# Nanobody mutations at the surface of holo-[acyl-carrier-protein] synthase

The target is holo-[acyl-carrier-protein] synthase from Moorella.

Target sequence: MLEAGIDIIEISRLERSIKRHPRLLARVFTPAEVAYCLARHRPGASLAARFAAKEAVMKALGIGLGRCSWQDIEITREQGGRPRVILHNRARQLARELGVGEITVSLSHCHAYAAAVALVESSFSEEG

Starting nanobody, numbered sequentially like the target: QVQLQESGGGLVMTGGSLRLSCAVSGRTFEDDNYAWFRQAPGKEREFVSGMLSLNGRTYSADSVKDRFTISRDKTKNTVYLQMNSLKPEDTAVYYCAARDISDSNGRIGAKNFAYWGQGTQVTVSS

The predicted pose of the binder on its target:
């Protein structure tokens, strides 16, 4: 079975929130994600796209907020620039319980908005 | 400093609807994430529905999804809980809660929310 999630966020909304709430950056993003995004031409757009990707993954997994943290869903760069999803801690455990096989994400942004889609392909699992 | 005041509770027949309101003062919606909790007699306070201020995402407990909807009106500084298809097991005191957007780590337990209203009673009769 294939499940999908999508999220869209206004880039300036994220930028304002980080400015007004400095701890938000470390609450949402891993150190690796922060380092990568801050090195980009438009750091806010890169961060917003990754936030949207984390939300899209959670929607595709069907897990609500509070079941794992945003840092448990890490968006990395892969060869050729295509991002990959790494699940950590509680999110990894939940994915195993749900029989998740493959997770694919795609991210994009324009001047004002960032968006992401996540596709989750299930497999059978006998883990309890 | 932040104040939350619930209203809209009352008695309703099974299958009926109610809309709860939570008036927010002292802070703006951008500063906090909001949620509704409930506590039935003899039970612990449990999460009902919440809203992320950053992207507007809403989320609900499995027991009320498809029946309850959280929303907000920024011009009135008010958070709502629309409750449809009410059942006797929905009988409880309903609380509005808030926490600073930067204190959120994805947890939904009551102890993770810093600000609370006094609650409003919802009673669903047969």
């Amino acid at each position: 079975m294939l499940e999908a999630g999508i999220d869209i966020i206004e880039i300036s909304r994220l930028e304002r929130s980080i400015k007004r709430h400095p701890r938000l950056l470390a609450r949402v993003f891993t150190p690796a994600e922060v380092a990568y995004c801050l090195a980009r031409h438009r750091p806010g757009a890169s961060l917003a796209a990754r936030f949207a990707a984390k939300e899209a993954v959670m929607k595709a997994l069907g897990i609500g907020l509070g079941r794992c943290s945003w840092q448990d869903i890490e968006i990395t760069r892969e060869q050729g620039g295509r991002p990959r999803v790494i699940l950590h801690n509680r999110a990894r455990q939940l994915a195993r319980e749900l029989g998740v096989g493959e997770i694919t994400v795609s991210l994009s942004h324009c001047h004002a908005y960032a968006a992401a889609v996540a596709l989750v392909e299930s497999s059978f699992s006998e883990e309890g | 400093q932040v104040q939350l005041q619930e209203s809209g509770g009352g008695l309703v027949m099974t299958g009926g609807s109610l809309r709860l309101s939570c008036a927010v003062s002292g802070r703006t919606f951008e500063d906090d994430n909001y949620a509704w909790f409930r506590q039935a007699p003899g039970k612990e306070r449990e999460f009902v529905s919440g809203m992320l201020s950053l992207n507007g995402r809403t989320y609900s407990a499995d027991s009320v999804k498809d029946r309850f909807t959280i929303s907000r009106d920024k011009t009135k500084n008010t958070v709502y809980l629309q409750m449809n298809s009410l059942k006797p097991e929905d009988t409880a005191v309903y609380y509005c809660a808030a926490r600073d957007i930067s204190d959120s780590n994805g947890r939904i337990g009551a102890k993770n929310f810093a600000y609370w209203g006094q609650g409003t009673q919802v009673t669903v009769s047969s």

All structures and effects on binding are computed estimates, presumably reasonable, and none has been measured.

## Binder loops and the target's helices

Predicted affinity after E30->Y in CDR1 decreases relative to the starting design. The binder's E30 lies against target R13 and forms salt bridges with R16 and R20. Tyrosine has no reliable modelled placement, but losing a negative charge among these arginines is a plausible cost.

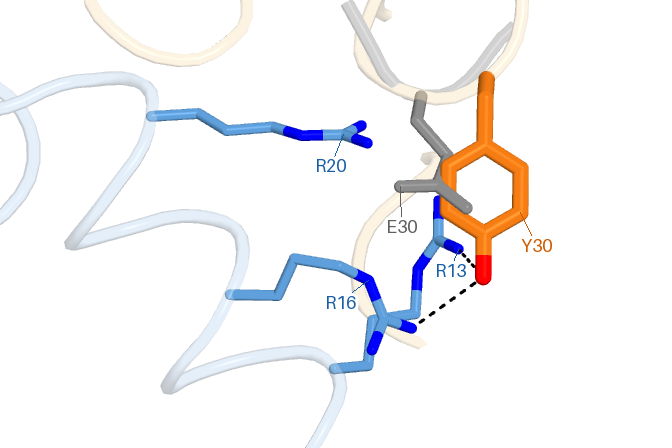
E30->Y near target R13, R16 and R20, with the old side chain in gray, the new one in orange and target residues in blue. Each close-up shows one of several predicted models, with close polar atoms joined by dashes; the discussion ignores those that don't recur across predictions.

If the binder undergoes D31->K, Y59->V, S102->E and G106->L, its complex is predicted to form much less readily. Originally, D31 pairs with target R20 and H21, Y59 rests on L65, S102 meets R23, L24 and R27, and G106 makes a backbone hydrogen bond with G66. The variant's pose is uncertain. Lysine beside R20 could be repulsive, although no mutation is isolated here.

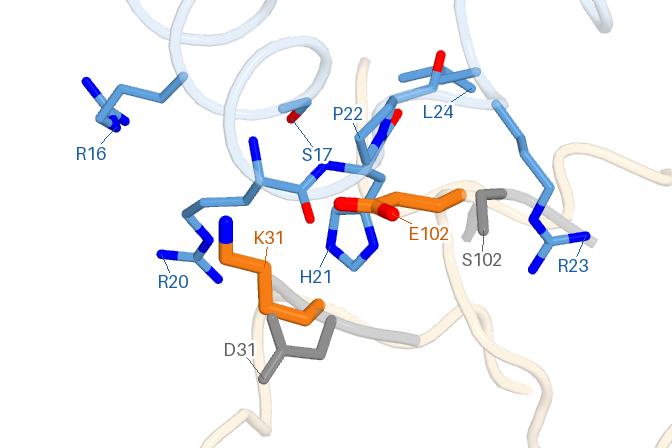
S102->E and D31->K near target R20, H21, R23 and L24, with the variant laid onto the earlier design's pose.

The L54->Y variant is a far weaker predicted binder than the best design so far. This CDR2 leucine nestles among target I9, L14, F51 and the side chain of R13. No dependable pose emerges for tyrosine, whose larger, hydroxyl-bearing ring may fit poorly in this mostly nonpolar pocket.

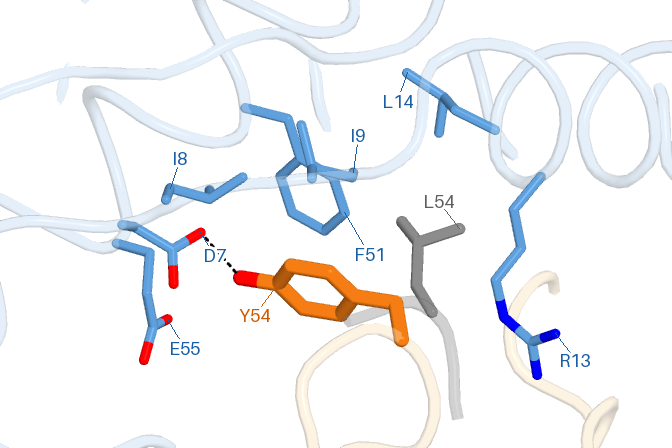
L54->Y among target I9, R13, L14 and F51.

Together, E30->D, D103->K, N105->V and R107->K are expected to weaken binding greatly. In the parent, E30 faces the target's arginines, D103 forms a salt bridge with R23, and N105 and R107 only graze the target. Charge reversal at binder position 103 is one suspect, but the mutations are combined and the new arrangement is unresolved.

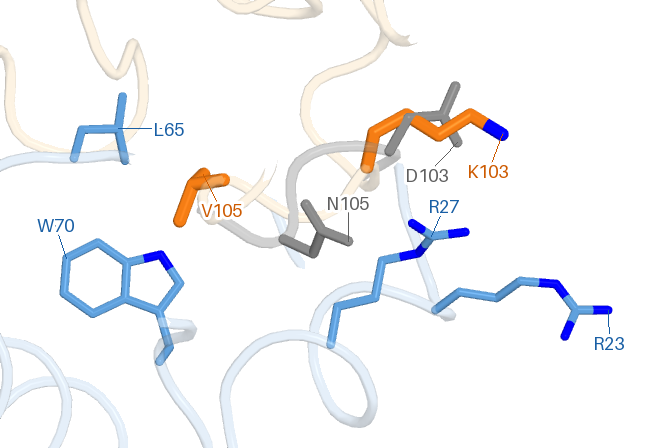
N105->V and D103->K near target R23, R27, L65 and W70.

Predicted binding after L54->D is much weaker, with no trustworthy pose. Aspartate removes leucine's hydrophobic surface and brings a charge toward target I9, L14 and F51. Since a larger aromatic residue and a smaller acid both fare badly, this pocket probably selects for shape as well as nonpolar character.

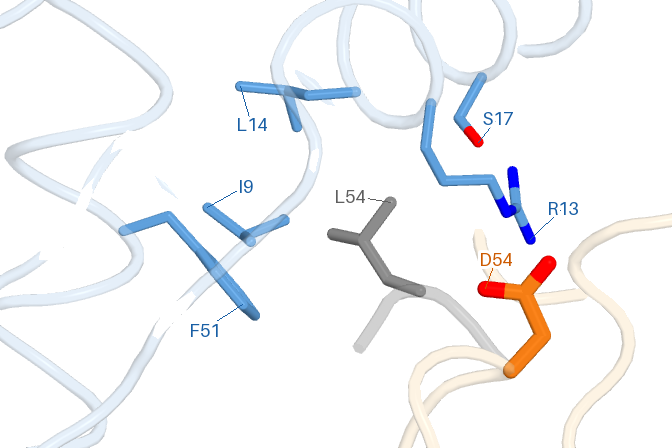
L54->D near target I9, R13, L14 and F51, with the variant laid onto the earlier design's pose.

The combination E30->D, L54->P, N55->D and G106->S is predicted to render the binder less potent, and its placement is uncertain. Proline replaces the pocket-filling leucine, while aspartate replaces an asparagine that hydrogen-bonds to the target's acidic D7 and E55. Either could hurt, but neither can be separated from the changes facing target R13 and G66.

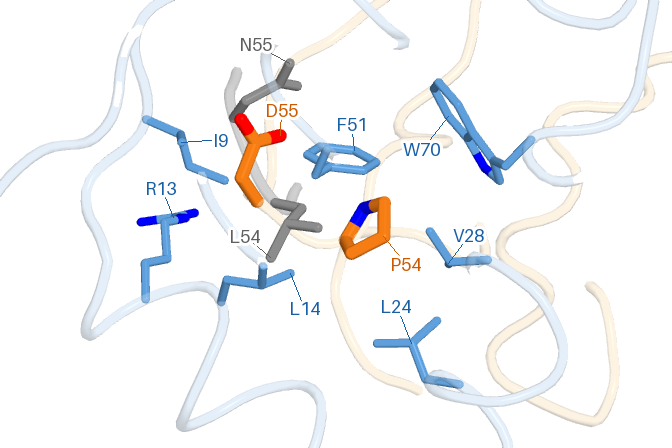
L54->P and N55->D near target I9, R13, L14 and F51.

## The target's G64 to S69 loop and its surroundings

Modelled affinity following Y59->S in CDR2 increases, and this variant becomes the best design so far. Tyrosine simply rests on target L65, whereas serine fits against G64 and L65 and hydrogen-bonds to the L65 backbone. A short polar side chain seems suited to this loop's exposed main chain. Elsewhere, binder E30 gains a salt bridge and a backbone hydrogen bond with target R13, and binder N55 settles against E55.

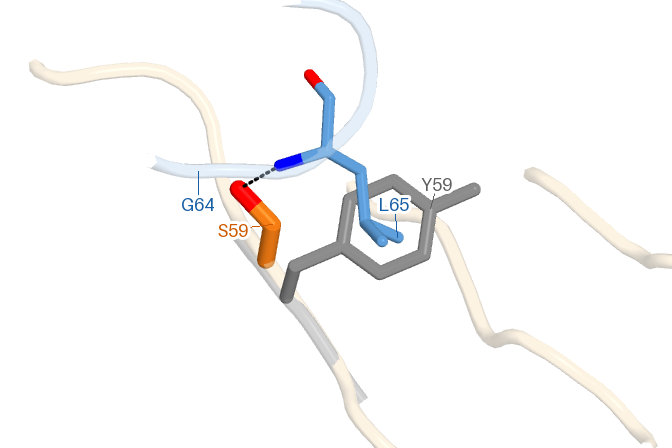
Y59->S beside target G64 and L65.

If this design undergoes E30->D alone, the complex is predicted to form about as readily, so glutamate stays. The shorter acid keeps its contact and salt bridge with target R13 but loses the R16 salt bridge and the backbone hydrogen bond. Set beside the tyrosine result, this suggests that charge matters more here than reach.

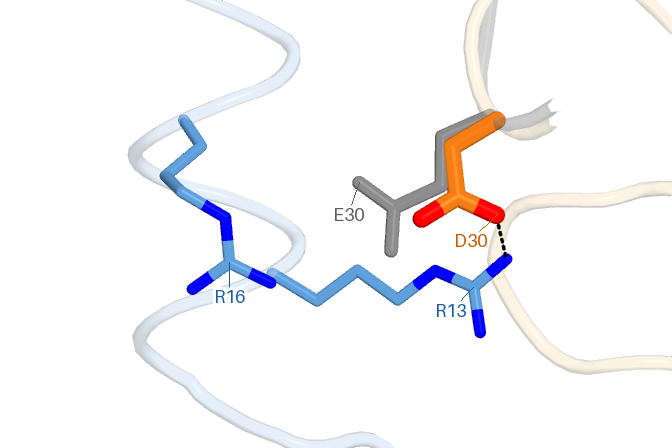
E30->D near target R13 and R16.

The G106->R variant in CDR3 is essentially no different in predicted binding, and is not kept. Glycine by now only brushes target G66, R67 and C68. Arginine forms a salt bridge with E55, lies along M58, L65 and W70, and makes a backbone hydrogen bond with G66. However, binder L54 loses contact with target I9, and binder N55 and R57 fit less closely against E55, which may offset the gains.

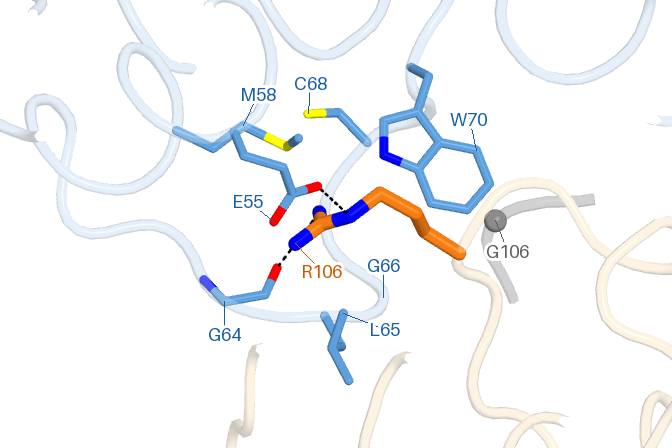
G106->R among target E55, M58, L65, G66 and W70.

N55->K in CDR2 is expected to weaken binding, and asparagine is retained. Asparagine hydrogen-bonds to target D7 and E55 and touches F51. Lysine instead forms a salt bridge with D7, bonds to the I8 backbone and touches I9, but brings its charge near target K59. CDR1 contacts also rearrange, with both gains and losses, and binder L52 leaves target W70. A compact, neutral amide appears to suit these mixed charges better.

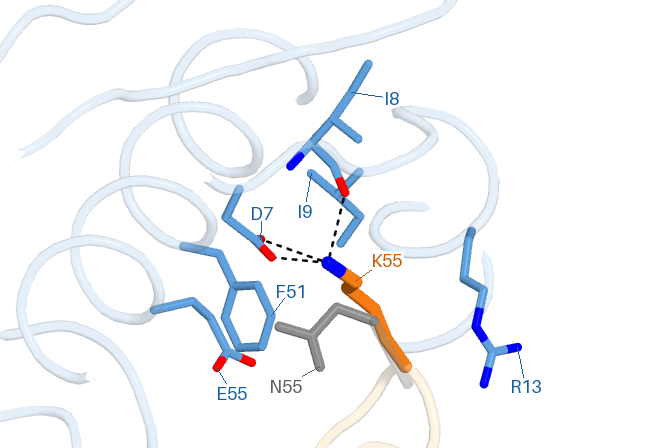
N55->K near target D7, I8, I9, F51 and E55.

## CDR3 and the neighbouring loops

Computed binding after N105->P is much stronger, and proline joins S59 in the best design so far. Asparagine makes only glancing contact with target R27. Proline sits against S69 and W70, and its backbone hydrogen-bonds to that of G66. Binder D103 gains a salt bridge with target R27 and binder G106 a backbone bond with C68, although L54 loses contact with target I9. The proline ring probably offers tryptophan a nonpolar partner while restraining CDR3 in a favorable shape.

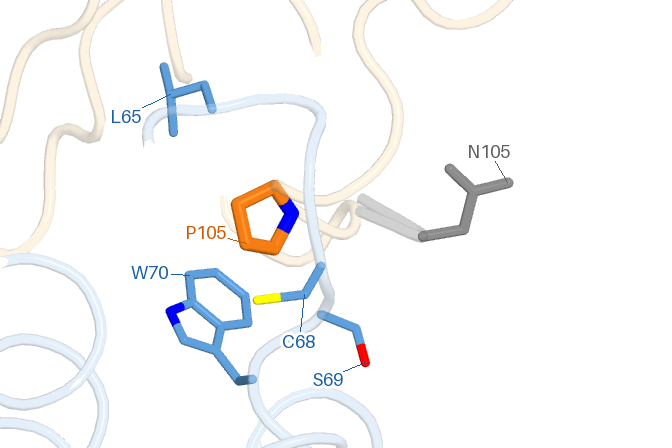
N105->P near target C68, S69 and W70, with the old binder laid onto the new pose.

Jointly, E30->D, S104->P, G106->D and N112->D are predicted to render the binder more potent, and all are carried forward. D30 forms a salt bridge with target R13 in place of glutamate's bridge with R16. P104 leans on R27, where serine only skimmed S69. D106 exchanges glycine's backbone bond with C68 for close contact with C68 and S69 and a backbone hydrogen bond to R90. Neither residue at binder position 112 has a persistent target contact. Further stiffening of CDR3 may help, but no single mutation can take the credit.

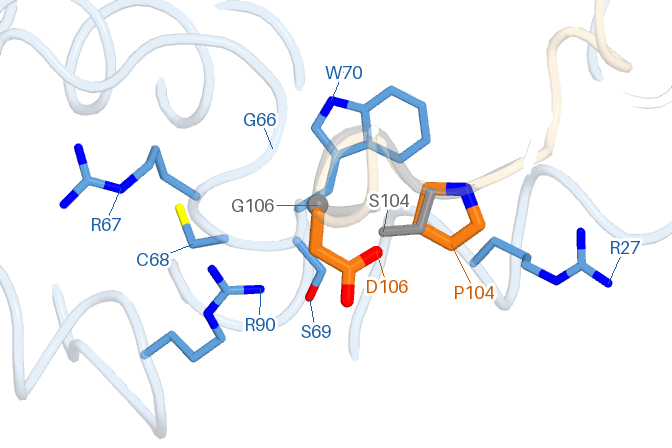
G106->D and S104->P near target R27, C68, S69 and R90.

Predicted affinity following R107->T is roughly maintained, and arginine stays. Both residues make only marginal contact with target G66, so this CDR3 side chain seems to contribute little.

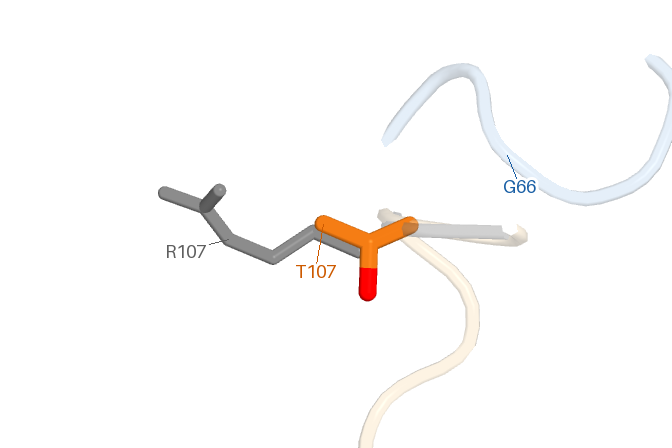
R107->T beside target G66.

If the binder undergoes G50->R, L54->Y, D100->N and I101->T, the complex is expected to form far less readily, and the variant is set aside. Beforehand, G50 scarcely reaches target L65, L54 fills the pocket by L14 and F51, and D100 and I101 engage H21. No convincing pose results. L54->Y is damaging alone in the starting design and could suffice here, leaving the other mutations' effects unknown.

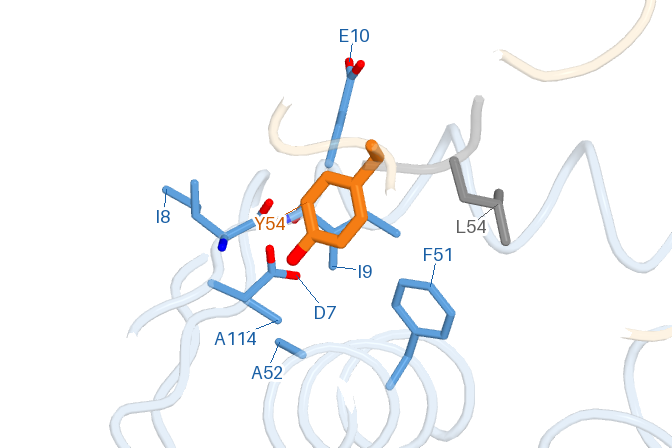
L54->Y near target D7, I9 and F51, with the variant laid onto the earlier design's pose.

The D103->Q variant is about equal to the best design so far in modelled binding, and is not adopted. Glutamine gives up the salt bridge with target R27 and only grazes R27 and W70, while binder S102 loses its backbone hydrogen bond to R27. The contacts do not explain why these losses cost so little.

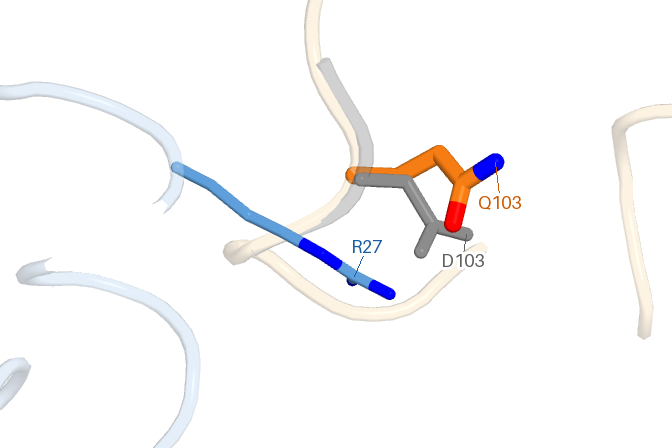
D103->Q beside target R27.

D31->L, R57->K, S102->T and P105->A together are expected to weaken binding sharply, and are not kept. They alter the binder's acid facing target R20 and H21, the serine beside R23, L24 and R27, and the proline against W70. They also replace the arginine that pairs with target E55, touches K59 and bonds to the I63 backbone. With the pose in doubt, the loss cannot be traced to any one site.

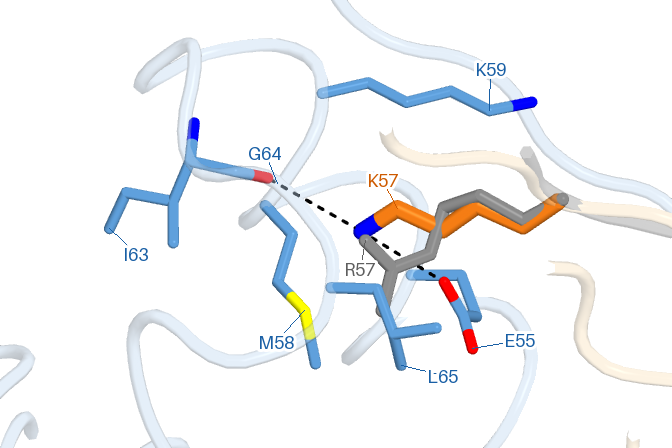
R57->K near target E55, K59 and I63.

## What the target wants from a binder

The best design overall carries E30->D, Y59->S, S104->P, N105->P, G106->D and N112->D. Its interface is modelled with confidence, and it is predicted to bind far better than the starting nanobody.

Final sequence: QVQLQESGGGLVMTGGSLRLSCAVSGRTFDDDNYAWFRQAPGKEREFVSGMLSLNGRTSSADSVKDRFTISRDKTKNTVYLQMNSLKPEDTAVYYCAARDISDPPDRIGAKDFAYWGQGTQVTVSS

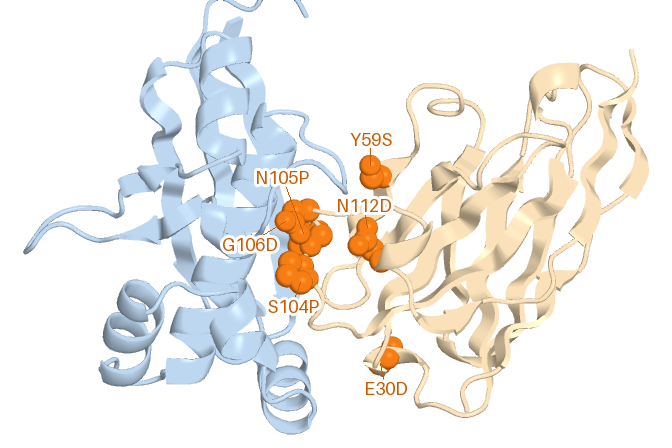
The final complex, with the target in pale blue, the binder in pale orange and side chains that differ from the start as orange spheres.

In CDR2, the predictions favor leucine at position 54 against target R13, L14 and F51, a neutral asparagine at 55 between D7 and E55, and a small serine at 59 beside the L65 backbone. In CDR3, they strongly favor proline at 105 against target W70. P104 and D106 accompany it well, though their support comes only from a combined variant.

Toward the target's arginine-rich helix, the predictions favor an acid of either length at binder position 30. Binder D31, R57, D100, I101 and S102 also engage the target, but are changed only in groups, so their individual value is uncertain. The same holds for L52, S53 and I108, which are never mutated. Position 103 tolerates glutamine, and 107 tolerates threonine.

The predictions argue against tyrosine or aspartate at binder position 54, tyrosine at 30 and lysine at 55. They also caution that a new salt bridge, as at 55 or 106, need not improve predicted binding when neighbouring contacts are disturbed.